# Nanobody replacements against an MmcQ/YjbR family protein

The target was an MmcQ/YjbR family DNA-binding protein from Actinomycetes.

Target sequence: MSAAGDRLQDTARKTALSLPDVSHSRPFTPRLDVYKVADKVFLIVTDDPDEQIITVKCEPEHARALERGYASITPGRYLDKRHWISLGPGRGITKQLINDAVEHSYDLVVDG

Starting nanobody, numbered sequentially like the target: EVQLVESGGGLVQAGGSLRLSCVASGIDIGDKLHAWYRQPPGNERDWVATIYGGGTYYADSVKGRFTVSRDNAKNTLYLQMNSLEPEDTATYYCWDASYQIWGQGTLVTVSS

All structures and effects on binding were computed, not measured.

## Tyrosine 52 to proline, tyrosine 57 to tryptophan

In the binder's CDR2, Tyr52 rested against target Thr29, Leu32 and Tyr78, and Tyr57 against target Thr29 and Arg31. Per the model, this pair probably impaired recognition. Trp57 added target Pro30, but Pro52 only grazed Tyr78, suggesting that the lost ring mattered.

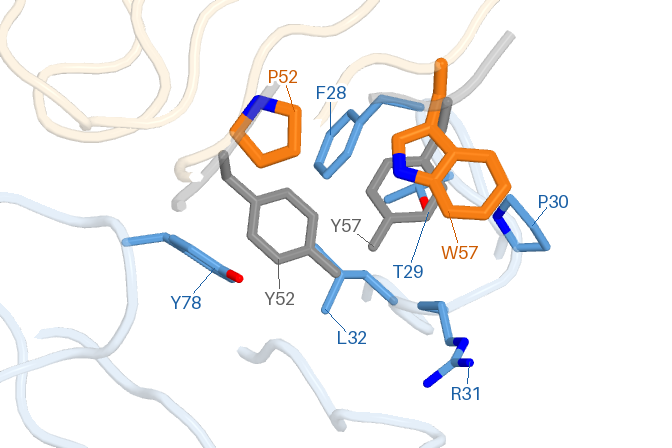
Tyrosine 52 to proline and tyrosine 57 to tryptophan near target Thr29 and Tyr78, with old side chains gray, new ones orange and target residues blue. The close-ups each come from a single predicted structure, whose polar contacts are dashed; the text follows the consensus of the predictions, so the two can differ.

## Threonine 50 to arginine, tyrosine 57 to histidine

Binder Thr50 touched target Phe28 and hydrogen-bonded to its backbone, while Tyr57 met target Thr29 and Arg31. These replacements were expected to lower affinity sharply. The binder could not be placed reliably; perhaps the long arginine overfilled threonine's space.

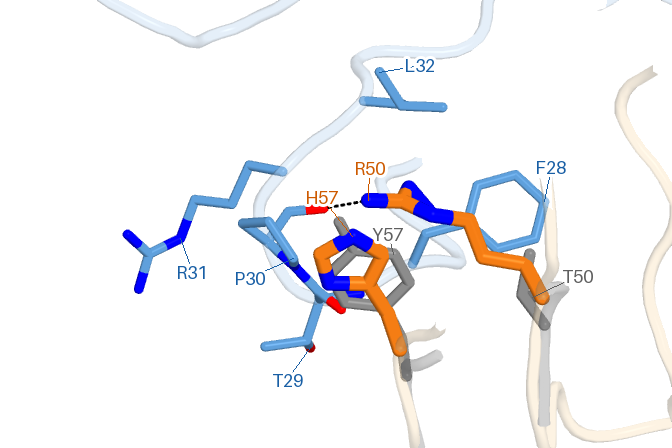
Threonine 50 to arginine and tyrosine 57 to histidine beside target Phe28 through Leu32.

## Tyrosine 99 to phenylalanine

Tyr99, in the binder's CDR3, lay against target Asp80. Introduced into the starting design, phenylalanine produced a predicted gain in binding, and this candidate became the incumbent, the best design so far. Phe99 kept Asp80 and also met target His83. Dropping the hydroxyl may have spared the cost of stripping water from it.

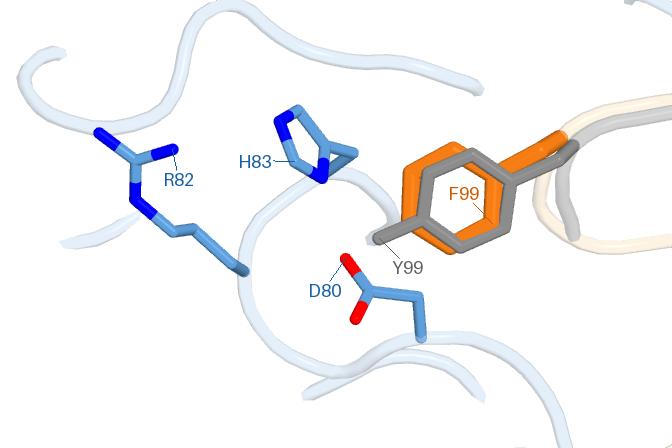
Tyrosine 99 to phenylalanine near target Asp80, Arg82 and His83.

## Aspartate 31 to tryptophan, phenylalanine 99 to tyrosine

The binder's Asp31, in CDR1, touched target Tyr78, and Phe99 touched target Asp80 and His83. The model suggested that this candidate recognized the target less well. Despite its size, Trp31 hardly reached Tyr78, and Tyr99 lost His83. Either could have contributed.

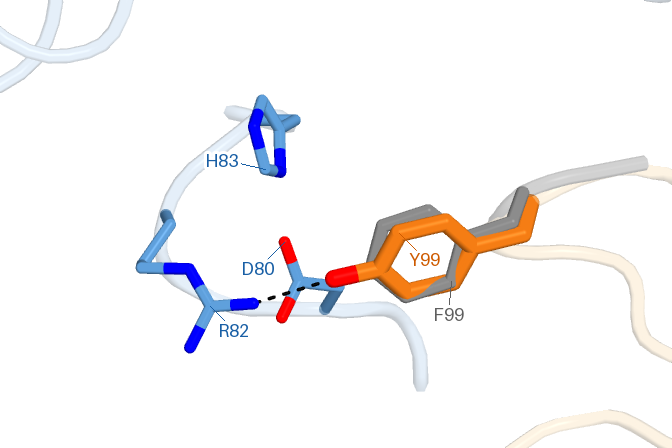
Phenylalanine 99 to tyrosine near target Asp80, Arg82 and His83.

## Alanine 97 to serine, serine 98 to threonine

Binder Ala97 only brushed target Leu79 and Trp84. Ser98 sat against target Asp80, hydrogen-bonded to its backbone, and bonded to Trp84 through its own backbone. The pair was expected to reduce affinity greatly. No dependable complex emerged, possibly because threonine's extra methyl disturbed those bonds.

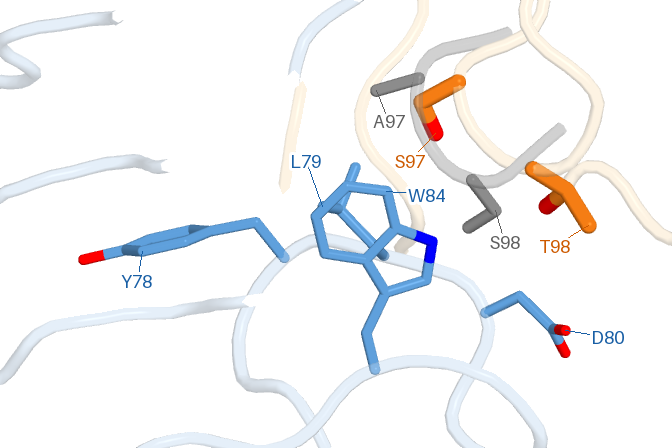
Alanine 97 to serine and serine 98 to threonine near target Leu79, Asp80 and Trp84.

## Leucine 33 to serine, serine 98 to asparagine

Binder Leu33 leaned on target Phe28 and shared a backbone hydrogen bond with Tyr78; Ser98 bonded to target Asp80 and Trp84. In the incumbent, these replacements produced a large predicted loss in binding. The placement was again uncertain. Removing a hydrophobic side chain and enlarging a small polar one may have unsettled both sites.

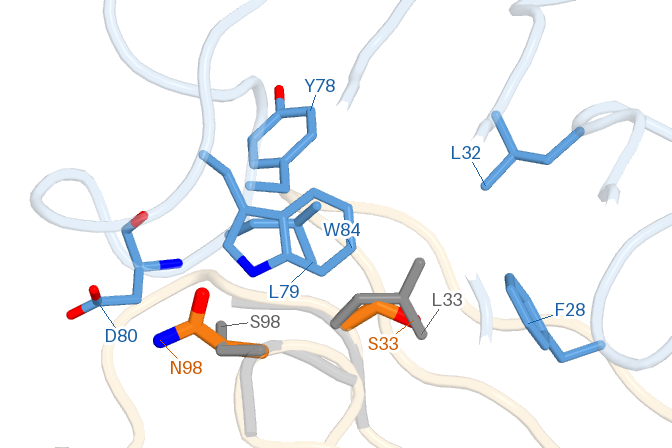
Leucine 33 to serine and serine 98 to asparagine, overlaid on the earlier design's pose near target Phe28, Tyr78 and Asp80.

## Leucine 33 to isoleucine, tryptophan 95 to tyrosine

Binder Leu33 and Trp95 both pressed against target Phe28. Per the model, replacing them probably weakened recognition. Yet both new residues kept Phe28, binder Ala97 joined them, and Ile33 added packing with target Leu32, Tyr78 and Leu79. The contacts did not explain the decline.

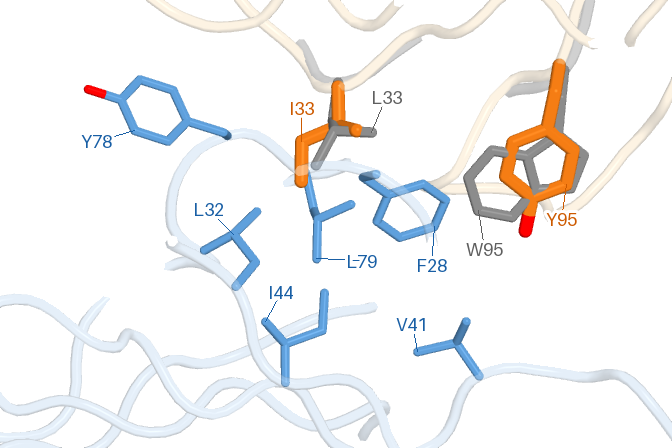
Leucine 33 to isoleucine and tryptophan 95 to tyrosine around target Phe28, Leu32 and Leu79.

## Leucine 33 to threonine, serine 98 to proline

Binder Leu33 engaged target Phe28 and Tyr78, and Ser98 engaged target Asp80 and Trp84. This combination was expected to lower affinity substantially. The model found no convincing arrangement. Proline lacks both a hydroxyl and a backbone NH, so it plausibly disrupted serine's bonds, though Thr33 could also have contributed.

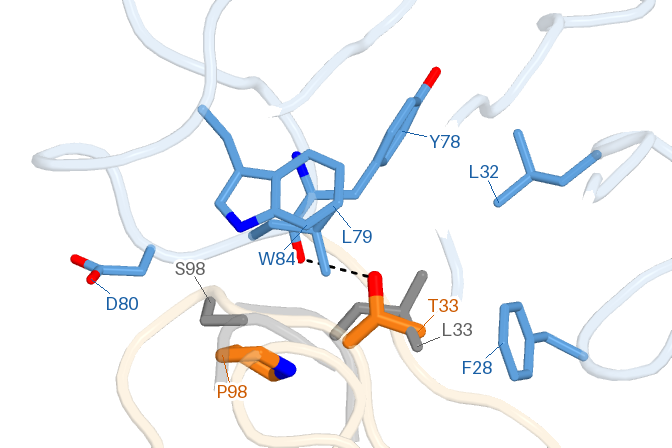
Leucine 33 to threonine and serine 98 to proline near target Phe28, Asp80 and Trp84.

## Lysine 32 to serine, leucine 33 to phenylalanine

Binder Lys32 stretched across target Tyr78, Leu79 and Asp80, next to Leu33 on target Phe28. Together, the replacements produced a steep predicted drop in binding. Phe33 kept Phe28, but Ser32 scarcely reached Tyr78, probably being too short. Binder Thr50 and Gln100 also lost hydrogen bonds to target Phe28 and Lys40, respectively.

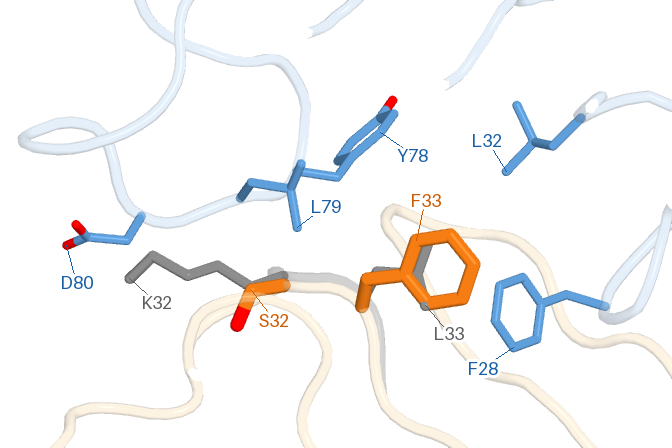
Lysine 32 to serine and leucine 33 to phenylalanine near target Phe28, Tyr78 and Leu79.

## Threonine 50 to asparagine, tyrosine 57 to phenylalanine

Binder Thr50 bonded to the backbone of target Phe28, and Tyr57 lay along target Thr29 and Arg31. According to the model, this pair probably impaired recognition severely. Asn50 touched Phe28 without the bond, Phe57 traded Arg31 for Pro30, and binder Gln100 lost its bond to target Lys40. The missing hydrogen bonds were a plausible cause.

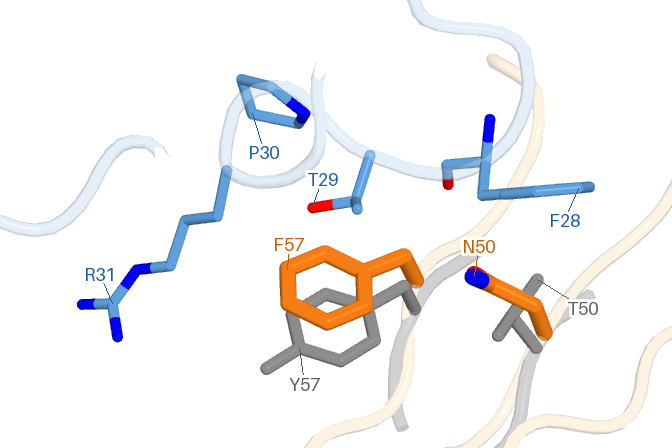
Threonine 50 to asparagine and tyrosine 57 to phenylalanine along target Phe28 through Arg31.

## Lysine 32 to leucine, tyrosine 57 to aspartate

Binder Lys32 contacted target Tyr78, Leu79 and Asp80, while Tyr57 contacted target Thr29 and Arg31. These replacements were expected to raise affinity, and both entered the incumbent. Leu32 kept the hydrophobic contacts with Tyr78 and Leu79. Asp57 hydrogen-bonded to Thr29, touched Pro30 and formed a salt bridge with Arg31. Matching nonpolar surfaces and pairing opposite charges could each have helped.

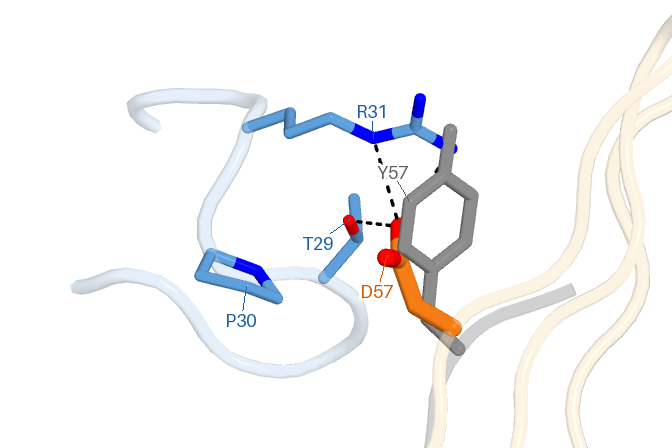
Tyrosine 57 to aspartate beside target Thr29, Pro30 and Arg31.

## Aspartate 57 to tyrosine, phenylalanine 99 to tyrosine

Binder Asp57 paired with target Thr29 and Arg31, and Phe99 met target Asp80 and His83. Introduced into the incumbent, the two tyrosines produced a large predicted loss in binding. Tyr99 kept both neighbors, whereas Tyr57 gave up the hydrogen bond and salt bridge, making it the likelier source of most of the loss.

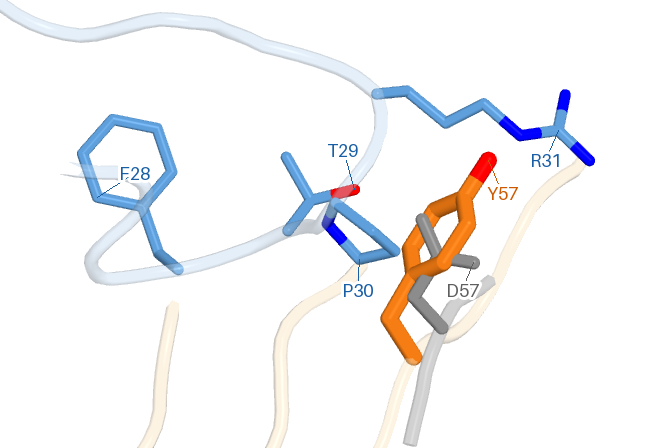
Aspartate 57 to tyrosine along target Phe28 through Arg31.

## Phenylalanine 99 to tyrosine

Here only binder Phe99, against target Asp80 and His83, was replaced. Per the model, tyrosine probably weakened recognition. It kept both partners, although binder Trp47 lost target Thr29, so the local contacts did not explain the preference. The decline was smaller than in the preceding candidate, implying that Asp57 mattered in its own right.

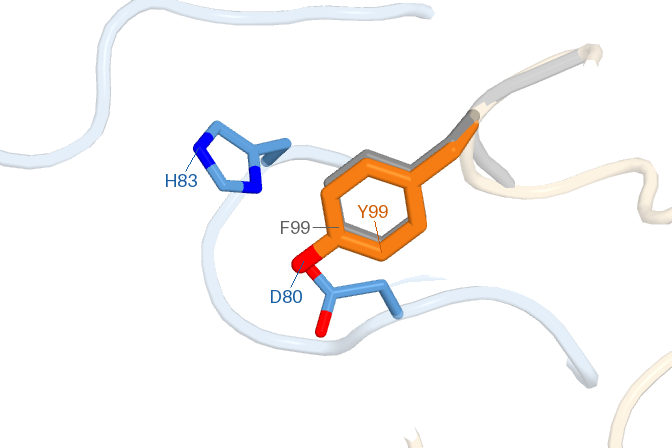
Phenylalanine 99 to tyrosine beside target Asp80 and His83.

## Leucine 32 to isoleucine

The binder's Leu32 bridged target Tyr78 and Leu79. Isoleucine was expected to lower affinity. It retained only Leu79, and binder Trp47 and Tyr52 lost target Thr29. Because isoleucine is similarly hydrophobic but branches nearer the backbone, shape probably made the difference.

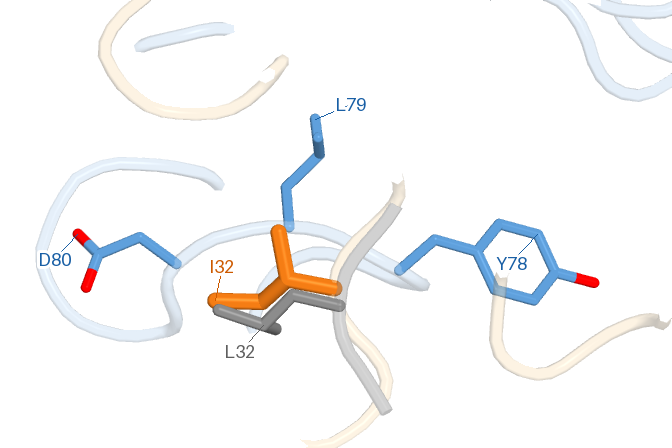
Leucine 32 to isoleucine near target Tyr78, Leu79 and Asp80.

## Leucine 32 to lysine, tyrosine 52 to valine

Binder Leu32 covered target Tyr78 and Leu79, while Tyr52 touched target Thr29, Leu32 and Tyr78. The pair produced a predicted loss in binding. Lys32 kept both partners, but Val52 reached only Tyr78, and binder Tyr37 lost its bond to the backbone of target Pro27. Like proline earlier, valine seemed too small for position 52.

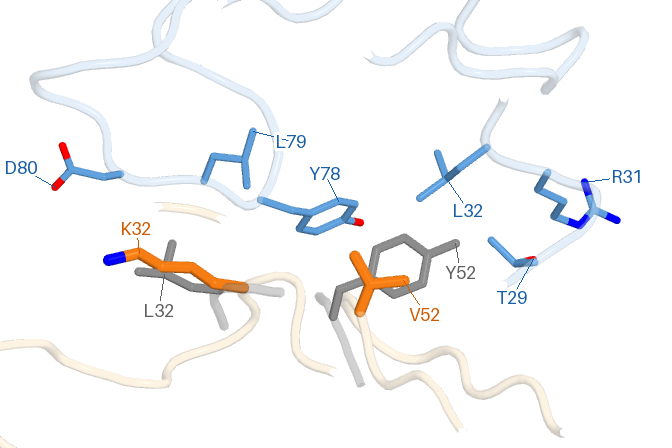
Leucine 32 to lysine and tyrosine 52 to valine near target Thr29, Tyr78 and Leu79.

## Leucine 32 to glutamate, glycine 53 to tyrosine

Binder Leu32 lay on target Tyr78 and Leu79, and Gly53 just skimmed that tyrosine. The model indicated that this candidate probably recognized the target much less well. Tyr53 reached target Arg77, but Glu32 left Tyr78 and sat close to target Asp80, where the like charges presumably repelled each other.

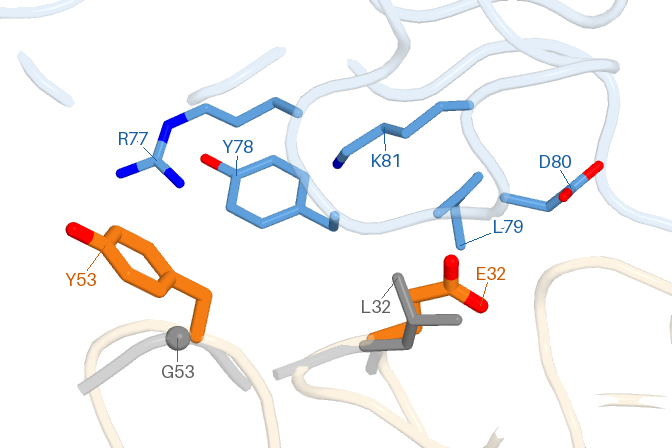
Leucine 32 to glutamate and glycine 53 to tyrosine along target Arg77 through Lys81.

## Tyrosine 52 to phenylalanine, alanine 97 to leucine

Binder Tyr52 met target Thr29, Leu32 and Tyr78, whereas Ala97 made only glancing contact with target Leu79 and Trp84. These replacements were expected to raise affinity, and both joined the incumbent. Phe52 kept its partners and added target Arg31. Leu97 reached target Phe28, Val41 and Leu79, apparently filling a hydrophobic gap. Neither was tested alone, so their shares remained unknown.

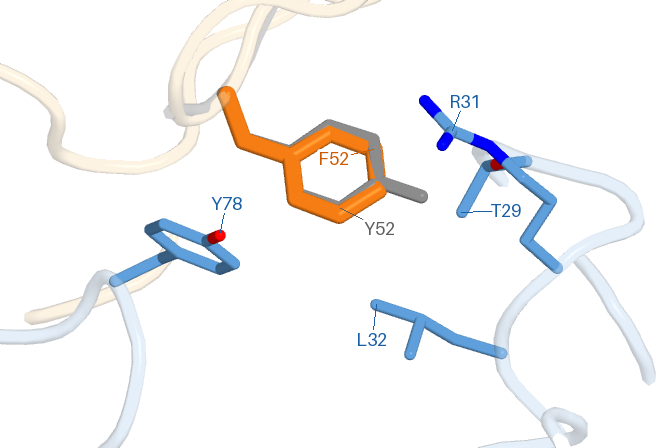
Tyrosine 52 to phenylalanine among target Thr29, Arg31, Leu32 and Tyr78.

## Leucine 33 to phenylalanine

Binder Leu33 packed against target Phe28 and shared a backbone bond with Tyr78. Introduced into the incumbent, phenylalanine produced a predicted loss in binding. It kept the bond and touched target Leu32, Tyr78 and Leu79, but left Phe28, while binder Phe52 lost target Thr29. The larger ring perhaps fitted this space less well.

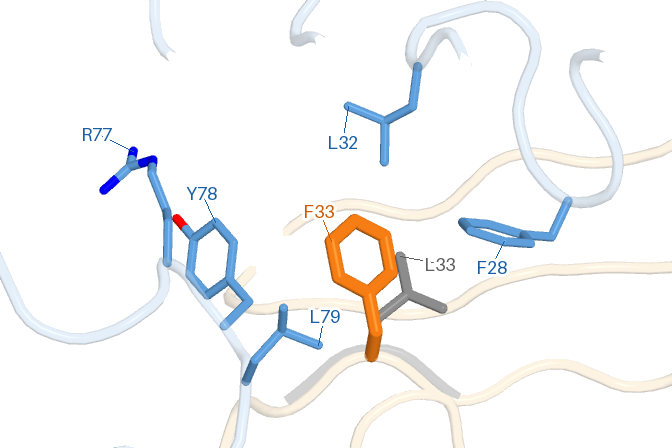
Leucine 33 to phenylalanine near target Phe28, Leu32, Tyr78 and Leu79.

## The resulting design and what the target favored

The best design carried lysine 32 to leucine, tyrosine 52 to phenylalanine, tyrosine 57 to aspartate, alanine 97 to leucine and tyrosine 99 to phenylalanine. It had a confidently modelled interface and was predicted to bind far better than the starting nanobody.

Final sequence: EVQLVESGGGLVQAGGSLRLSCVASGIDIGDLLHAWYRQPPGNERDWVATIFGGGTDYADSVKGRFTVSRDNAKNTLYLQMNSLEPEDTATYYCWDLSFQIWGQGTLVTVSS

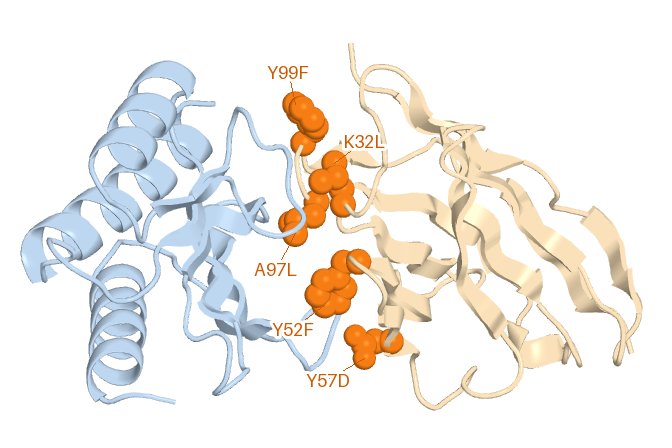
The final complex, with the target pale blue, the binder pale orange and side chains differing from the start as orange spheres.

The predictions favored hydrophobic side chains of the right shape against two target loops, Pro27 to Arg31 and Tyr78 to Asp80. Binder Leu33, Trp95 and Leu97 gathered around target Phe28, and binder Leu32 covered Tyr78 and Leu79. An aromatic ring at binder position 52 spanned both loops, while position 99 preferred phenylalanine to tyrosine.

The favored polar residues had specific partners. Binder Asp57 paired with target Arg31 and Thr29, while the small hydroxyl-bearing Thr50 and Ser98 bonded to the backbones of target Phe28 and Asp80, respectively. Binder Tyr37, Trp47 and Gln100 added bonds to the target backbone at Pro27, Phe28 and Val41.

The predictions argued against isoleucine at binder position 32 and phenylalanine at 33. With less certainty, since these came in pairs, they also discouraged a short or acidic residue at 32, a small one at 52, and replacing Thr50 or Ser98.